Client: Which surface of the target does this minibinder cover? The target is a SatD family protein from Sphingobacterium.

Target sequence: MIALNEDIMEFYAIITGDIVDSRSKDIREWLPQLESALKDCSDRYDIFRGDSFQLMIALEKSIESMFYLKSRIKSMGDLEVRMGLGIGTVDYMDDHIKNSFGDAFVRSGEAFESLHKDLIAVRSPWADWDELSNIMLNLCVEIANRWTVNMAETVSEALRFPKANQQELAKKLQRKHQSQVSTELTKAGWNKLNKAIIYCTEQLMKRC

Starting binder: LEELIREIQALAREMYSLFFRYRAYRKANAGKEGTPEYKERKRARFAEFAAMLARMRALVARLKELERQ

Structure prediction before any mutation:
């Protein structure tokens, strides 16, 4: 039995998403890598029919994790991901997130259902944060949409190992020269994208 | 109490299923958004979701009340 958390106001992040163009590839070819990417972000996730997912994640990791997932999916080639981030309470928490409920789940689903041309949307209790973050992060997504497989691989490792220097990243990526990592990160827009991730996250945490 | 928790869990699973079944419907019917059949399916889905949400909020409120006793 999981106790209700009503006496402590805690906010959670739920990411709801799906894979675009999954019909052009056999799901079995990329599903293990999707699950690996979700596990890197959280112990609490579910996959629906191989191409859709939800995960519960710490607030401070939520925006970073959306771009981690995007980088991992794009590194597989010819795949894209759509995501809706919901911030809110979880009024009933079960061991399996699909049996859980709260405004975080409702907002995540609403954010995901609002997607048309955009690939990400966020919804929280704070309309000013929603407006700022949806504008800024969708500009970041325009940059990320141009990632090649190599750029996406390098961004994934930079996000996964934030304390690694570029020589260490080059070894992890099996790049012959550190300058390849530097070039890939520059072309990926890494410095500006990472600053936007950090800024949006700081603004979220101030409101919690 | 145990029956209430089972009902909450079951309803959460139903809401999860409704969400992703509708997503599957939209995917299979891309390009048909203007048809009367699609519009009715959309209306029915959102009406069903609203009913489930109201019921779930009532169940959670009951659970919180029992926790206070």
């Amino acid at each position: 039995m999981i106790a209700l958390n009503e006496d402590i106001m805690e906010f959670y992040a739920i990411i709801t998403g799906d894979i675009v163009d999954s019909r052009s590839k056999d799901i079995r070819e990329w599903l293990p890598q999707l699950e690996s990417a979700l596990k890197d972000c959280s112990d609490r996730y579910d996959i629906f029919r191989g191409d859709s997912f939800q995960l519960m994640i710490a607030l401070e990791k939520s925006i970073e994790s959306m771009f981690y997932l995007k980088s991992r999916i794009k590194s597989m080639g010819d795949l894209e991901v759509r995501m809706g981030l919901g911030i809110g309470t979880v009024d009933y928490m079960d061991d399996h997130i699909k049996n859980s409920f709260g405004d975080a789940f409702v907002r995540s689903g609403e954010a995901f259902e609002s997607l048309h041309k955009d690939l990400i949307a966020v919804r929280s209790p704070w309309a000013d944060w929603d407006e700022l973050s949806n504008i800024m992060l969708n500009l970041c997504v325009e940059i990320a949409n141009r990632w090649t497989v190599n750029m996406a691989e390098t961004v994934s490792e930079a996000l996964r190992f934030p304390k690694a220097n570029q020589q260490e990243l080059a070894k992890k990526l099996q790049r012959k020269h550190q300058s390849q990592v530097s070039t890939e990160l520059t072309k990926a827009g890494w410095n500006k994208l990472n600053k936007a991730i950090i800024y949006c996250t700081e603004q979220l945490m101030k409101r919690c | 109490l145990e029956e209430l928790i089972r009902e909450i869990q079951a309803l959460a699973r139903e809401m999860y299923s409704l969400f992703f079944r509708y997503r599957a419907y939209r995917k299979a019917n891309a390009g048909k958004e203007g048809t009367p059949e699609y519009k009715e399916r959309k209306r029915a889905r959102f009406a069903e979701f609203a009913a489930m949400l109201a019921r779930m909020r009532a169940l959670v409120a009951r659970l919180k009340e029992l926790e206070r006793q």

Consultant: Its two helices cover a patch of strands, helices and loops, rich in aromatic residues: the target's Phe48, Tyr92, Phe101 and Phe112. Charged target residues, including Asp18, Arg49, Asp51, Asp91 and Glu113, lie around them. Every structure and outcome here is computed, and none is measured. Each mutant is compared with the template, meaning the best design so far.

Client: For binding, is L1V an upgrade or a downgrade?

Consultant: A large predicted downgrade. The binder's Leu1 sits in a terminal loop with no lasting target contact, yet with valine the binder cannot be placed reliably. The contacts don't explain why.

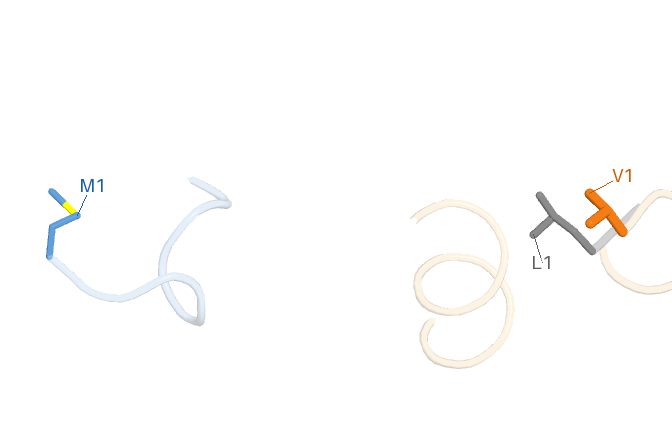
L1V is shown with target Met1, the old side chain in gray, the new in orange and the target residue in blue. These views use one predicted model apiece and draw its polar contacts as dashes; only those that persist from model to model count as bonds in the text.

Client: Would I5K, R21D and R23Q together be a step backward?

Consultant: Yes, predicted binding worsens greatly. In the binder's first helix, Lys5 only grazes target Tyr92, where isoleucine rests against it, and position 21 stays out of contact. Binder Gln23 lies against target Phe112 but gives up arginine's salt bridges to Asp18 and Asp51 and its hydrogen bond to Ser52. The whole binder shifts, and no single swap can be blamed.

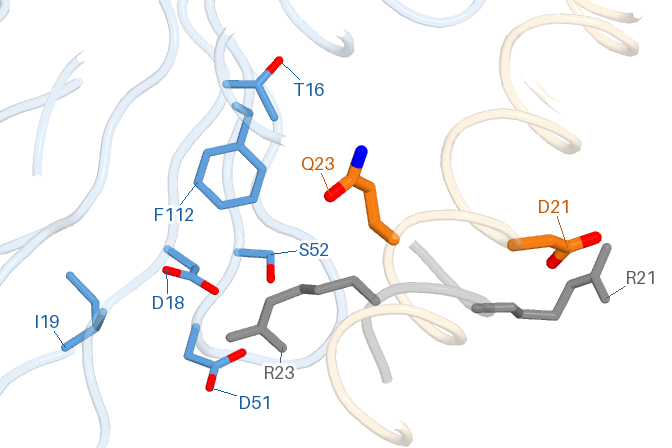
R23Q and R21D are shown with target Thr16, Asp18, Ile19, Asp51, Ser52 and Phe112.

Client: How does F49Y alter recognition of the target?

Consultant: Predicted recognition is essentially unchanged, so the template stays. Phe49, in the binder's second helix, has no regular target partner, and tyrosine merely brushes target Val106. The added hydroxyl seems to offer little.

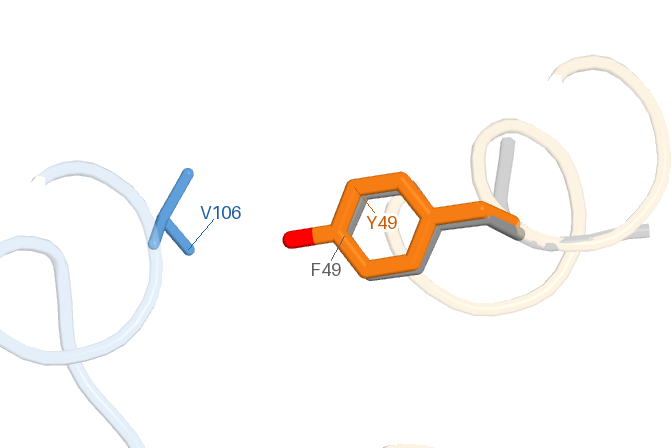
F49Y is shown with target Val106.

Client: Is K27Q an upgrade or a downgrade?

Consultant: A large downgrade in the predictions. Lys27, in the binder's first helix, forms a salt bridge with target Asp51, while the glutamine mutant has no dependable placement. A neutral amide cannot replace that charge pair, which may help anchor the binder.

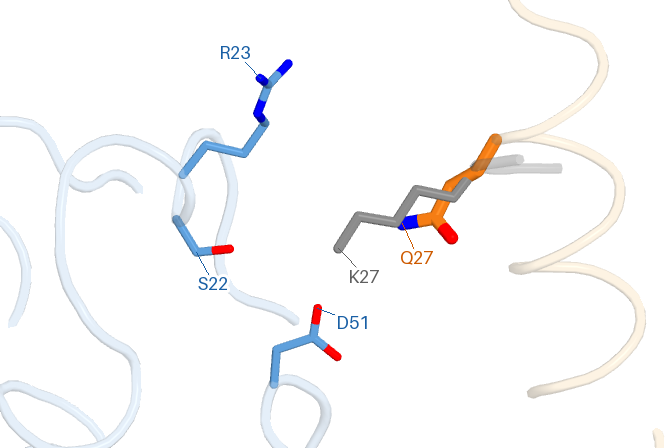
K27Q is shown with target Ser22, Arg23 and Asp51.

Client: Would combining R21D, R45Y and F46K set the binder back?

Consultant: No, it is a predicted step forward, and all three enter the template. Binder Asp21 forms a salt bridge with target Arg49, where arginine has no partner. On the second helix, Tyr45 loses arginine's faint touch on target Glu113, and position 46 makes no consistent contact either way. The new charge pair is a plausible contributor, but it isn't isolated here.

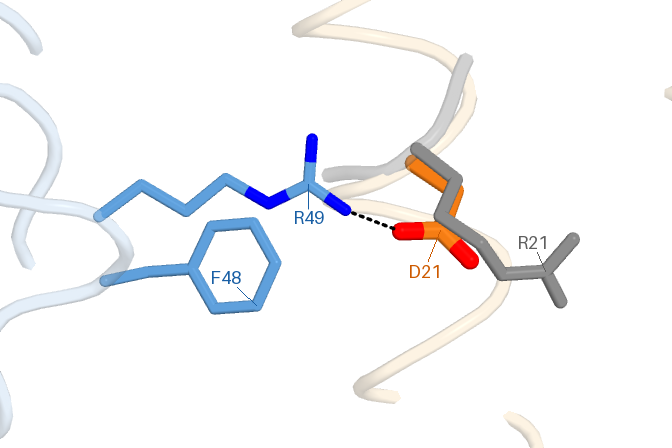
R21D is shown with target Phe48 and Arg49.

Client: What does I5K alone do to recognition?

Consultant: Modelled recognition improves, and Lys5 joins the template. Like isoleucine, it rests on target Tyr92, while binder Arg13 gains contact with target Lys98 and binder Leu63 with Tyr92. Lysine's long hydrocarbon stem may cover the ring while leaving its charge in water. Evidently this swap need not hurt, despite the earlier triple mutant.

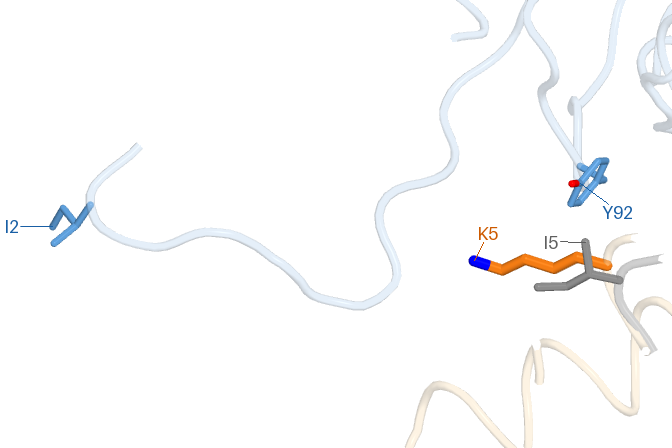
I5K is shown with target Ile2 and Tyr92.

Client: Is M56Y a move up or down?

Consultant: Far down, for predicted binding. Met56, in the binder's second helix, lies against target Phe101. Tyrosine keeps that contact and adds a hydrogen bond to target Asp91, but binder Gln9 loses its hydrogen bonds to target Tyr92 and Asp94. Perhaps the rigid ring disturbs a fit that flexible methionine allows.

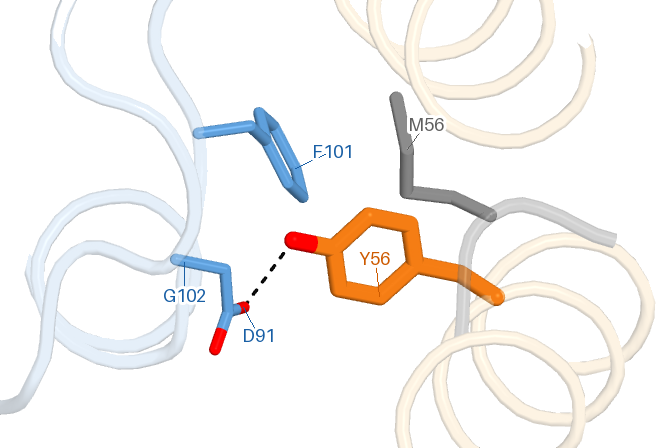
M56Y is shown with target Asp91, Phe101 and Gly102.

Client: Would R13I, D21L and L63D together lose ground?

Consultant: Yes, computed binding worsens sharply. Binder Ile13 still touches target Asn99 but lacks arginine's hydrogen bonds to it and to the Lys98 backbone. Binder Leu21 trades the Arg49 salt bridge for contact with target Phe48. Asp63, on the second helix, adds a hydrogen bond to target Tyr92, while binder Lys5 and Gln9 let go of that ring. Those losses may matter, though the swaps' effects can't be separated.

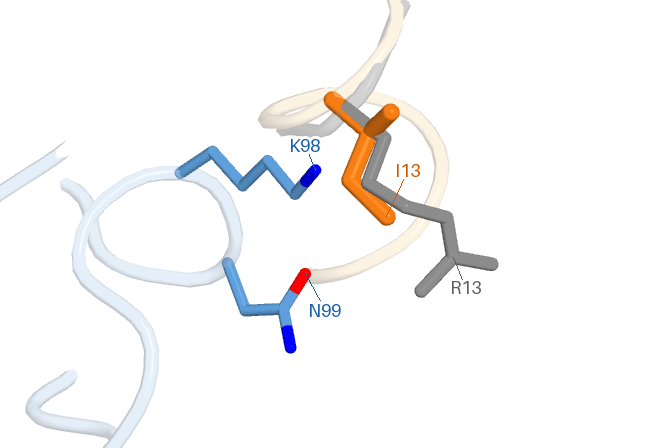
R13I is shown with target Lys98 and Asn99.

Client: How does F19H affect recognition?

Consultant: It is predicted to worsen. Phe19, in the binder's first helix, nestles against target Thr16, Gly109, Phe112 and Glu113, whereas histidine only skims the first three. Its smaller, more polar ring probably fills this spot poorly.

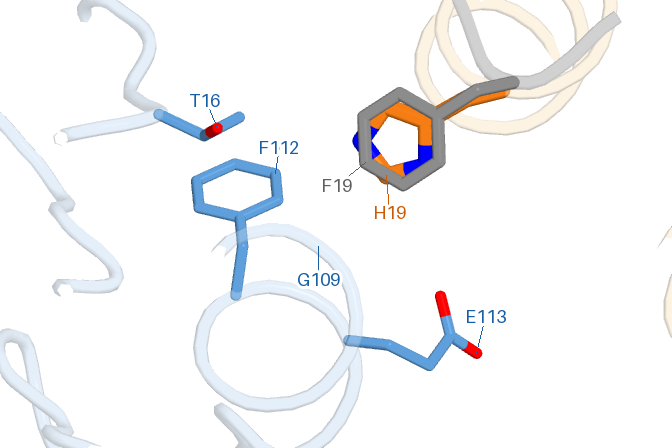
F19H is shown with target Thr16, Gly109, Phe112 and Glu113.

Client: Is R23K an upgrade or a downgrade?

Consultant: Neither; the prediction is a sideways move. In this template, binder Arg23 leans on target Phe112 near the likewise positive Arg82. Lysine adds a salt bridge to target Asp18 and a hydrogen bond to Ser52, but remains close to Arg82. That lingering repulsion, or contacts lost elsewhere, may limit the benefit.

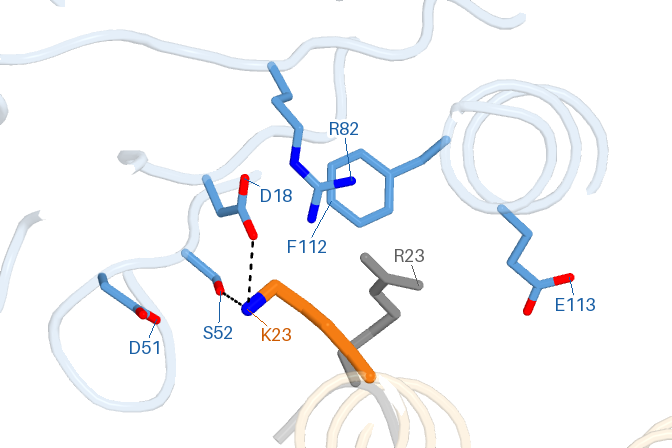
R23K is shown with target Asp18, Asp51, Ser52, Arg82, Phe112 and Glu113.

Client: Would D21M be a step backward?

Consultant: No, in the predictions it is more like standing still, and the template keeps Asp21. Methionine exchanges the salt bridge with target Arg49 for contact with Phe48. Nonpolar packing may compensate, so the bridge appears dispensable.

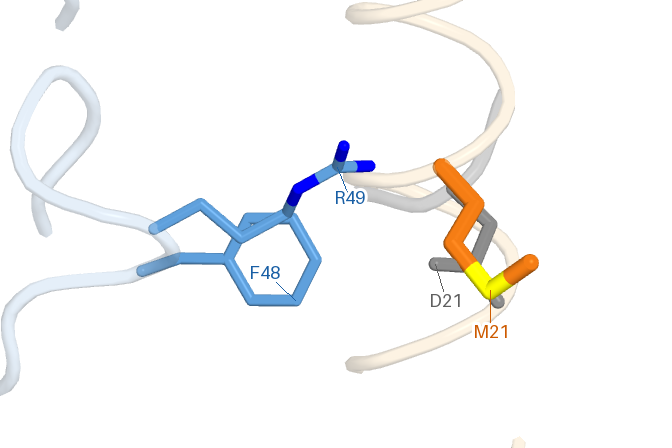
D21M is shown with target Phe48 and Arg49.

Client: How does Q9E change recognition?

Consultant: Expected recognition is about the same. Gln9, in the binder's first helix, hydrogen-bonds to target Tyr92 and Asp94. Glutamate keeps the Tyr92 bond and the packing against Tyr92 and Asn99, but now faces Asp94 with a like charge. The retained contacts seem sufficient.

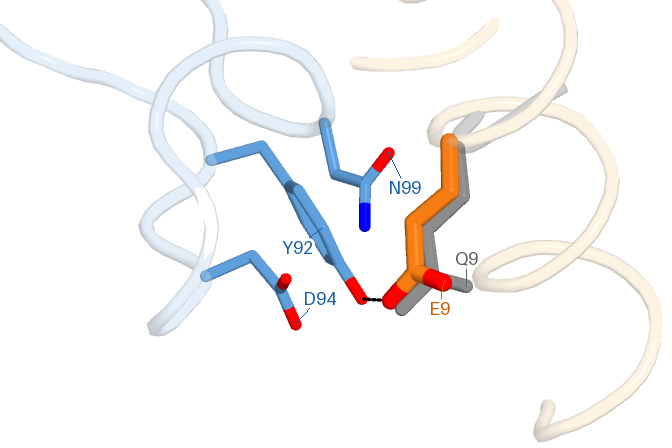
Q9E is shown with target Tyr92, Asp94 and Asn99.

Client: Does Y16H rank as an upgrade or a downgrade?

Consultant: Neither, as modelled. Tyr16, in the binder's first helix, touches target Asp46, Phe48 and Lys98 and hydrogen-bonds to Asp46. Histidine touches Phe48, Lys98 and Phe105, bonding instead to target Gln54 and the Lys98 backbone. Either polar ring apparently serves, and tyrosine stays.

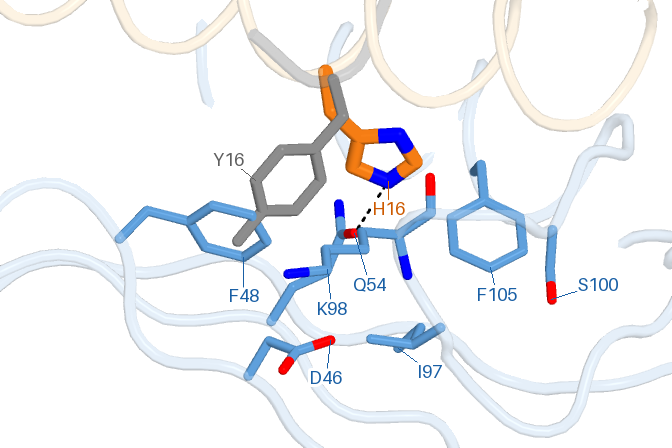
Y16H is shown with target Asp46, Phe48, Gln54, Lys98 and Phe105.

Client: Would R23Q alone be a setback?

Consultant: No, predicted binding improves, and Gln23 enters the template. It keeps arginine's contact with target Phe112, adds packing and a hydrogen bond to Glu113, and removes the positive charge beside Arg82. Binder Tyr16 also gains contact with target Gln54, Ser100 and Phe105 while leaving Asp46. Relief of repulsion would fit lysine's lack of benefit, but context seems to matter, since the poorly ranked I5K, R21D, R23Q mutant has this glutamine too.

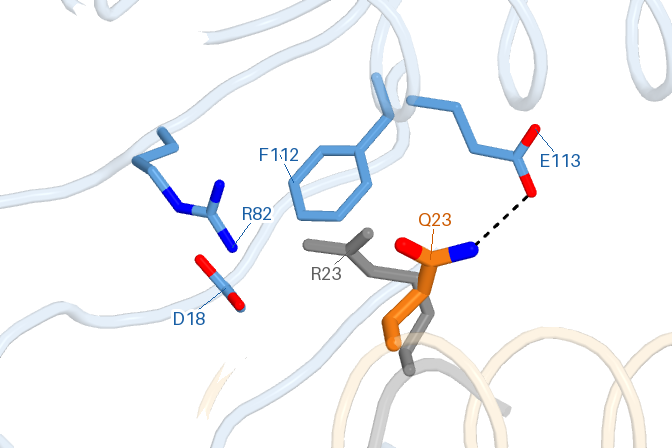
R23Q is shown with target Asp18, Arg82, Phe112 and Glu113.

Client: How does Y16M alter recognition?

Consultant: Computed recognition worsens. Methionine still reaches target Phe48, Gln54 and Phe105, but loses tyrosine's contact with Lys98 and its hydrogen bond to the Ser100 backbone. Together with the histidine mutant, this suggests that binder position 16 prefers a ring that can hydrogen-bond.

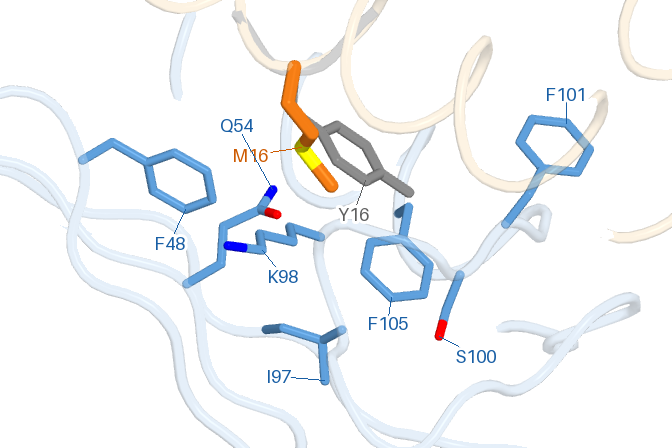
Y16M is shown with target Phe48, Gln54, Lys98, Ser100 and Phe105.

Client: Which design comes out best overall?

Consultant: The one carrying I5K, R21D, R23Q, R45Y and F46K. Its predicted binding is far better than the starting binder's, and its interface is modelled with confidence.

Its sequence: LEELKREIQALAREMYSLFFDYQAYRKANAGKEGTPEYKERKRAYKAEFAAMLARMRALVARLKELERQ

Only Tyr45 and Lys46 distinguish it from the I5K, R21D, R23Q mutant, so that pair matters in this setting. Here both reach target Glu113, by a hydrogen bond and a salt bridge respectively, which may steady the binder. Their separate contributions are unknown.

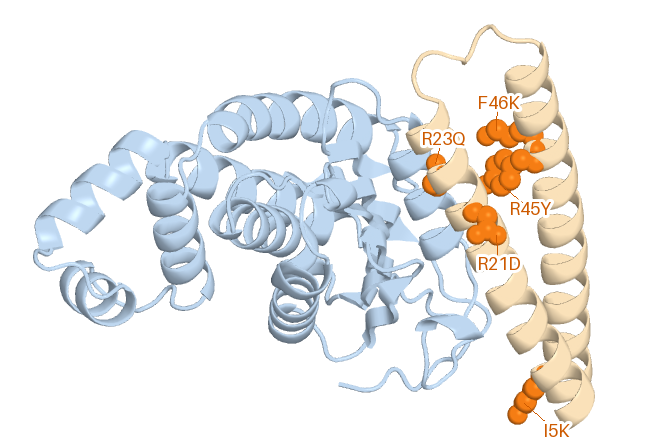
The final complex is shown with the target in pale blue, the binder in pale orange and the side chains that differ from the start as orange spheres.

Client: So what does this target want from a binder?

Consultant: The predictions favor a largely nonpolar center: binder Phe19 against target Phe112, a hydrogen-bonding ring at 16 beside target Phe48, and methionine at 56 on target Phe101. Binder Met15, Phe20 and Leu53 also pack there, though no mutant tests them.

Around that center, they favor binder Lys27 facing target Asp18 and Asp51, Lys5 on target Tyr92, and neutral Gln23 accompanied by Tyr45 and Lys46 around target Glu113. Binder position 21 accepts aspartate or methionine, and position 9 glutamine or glutamate.

They argue against histidine at 19, methionine at 16, tyrosine at 56, glutamine at 27, the combination of R13I, D21L and L63D, and, for unclear reasons, valine at 1. They also favor judging each swap across the whole interface, because a hydrogen bond gained in one place can come with losses elsewhere.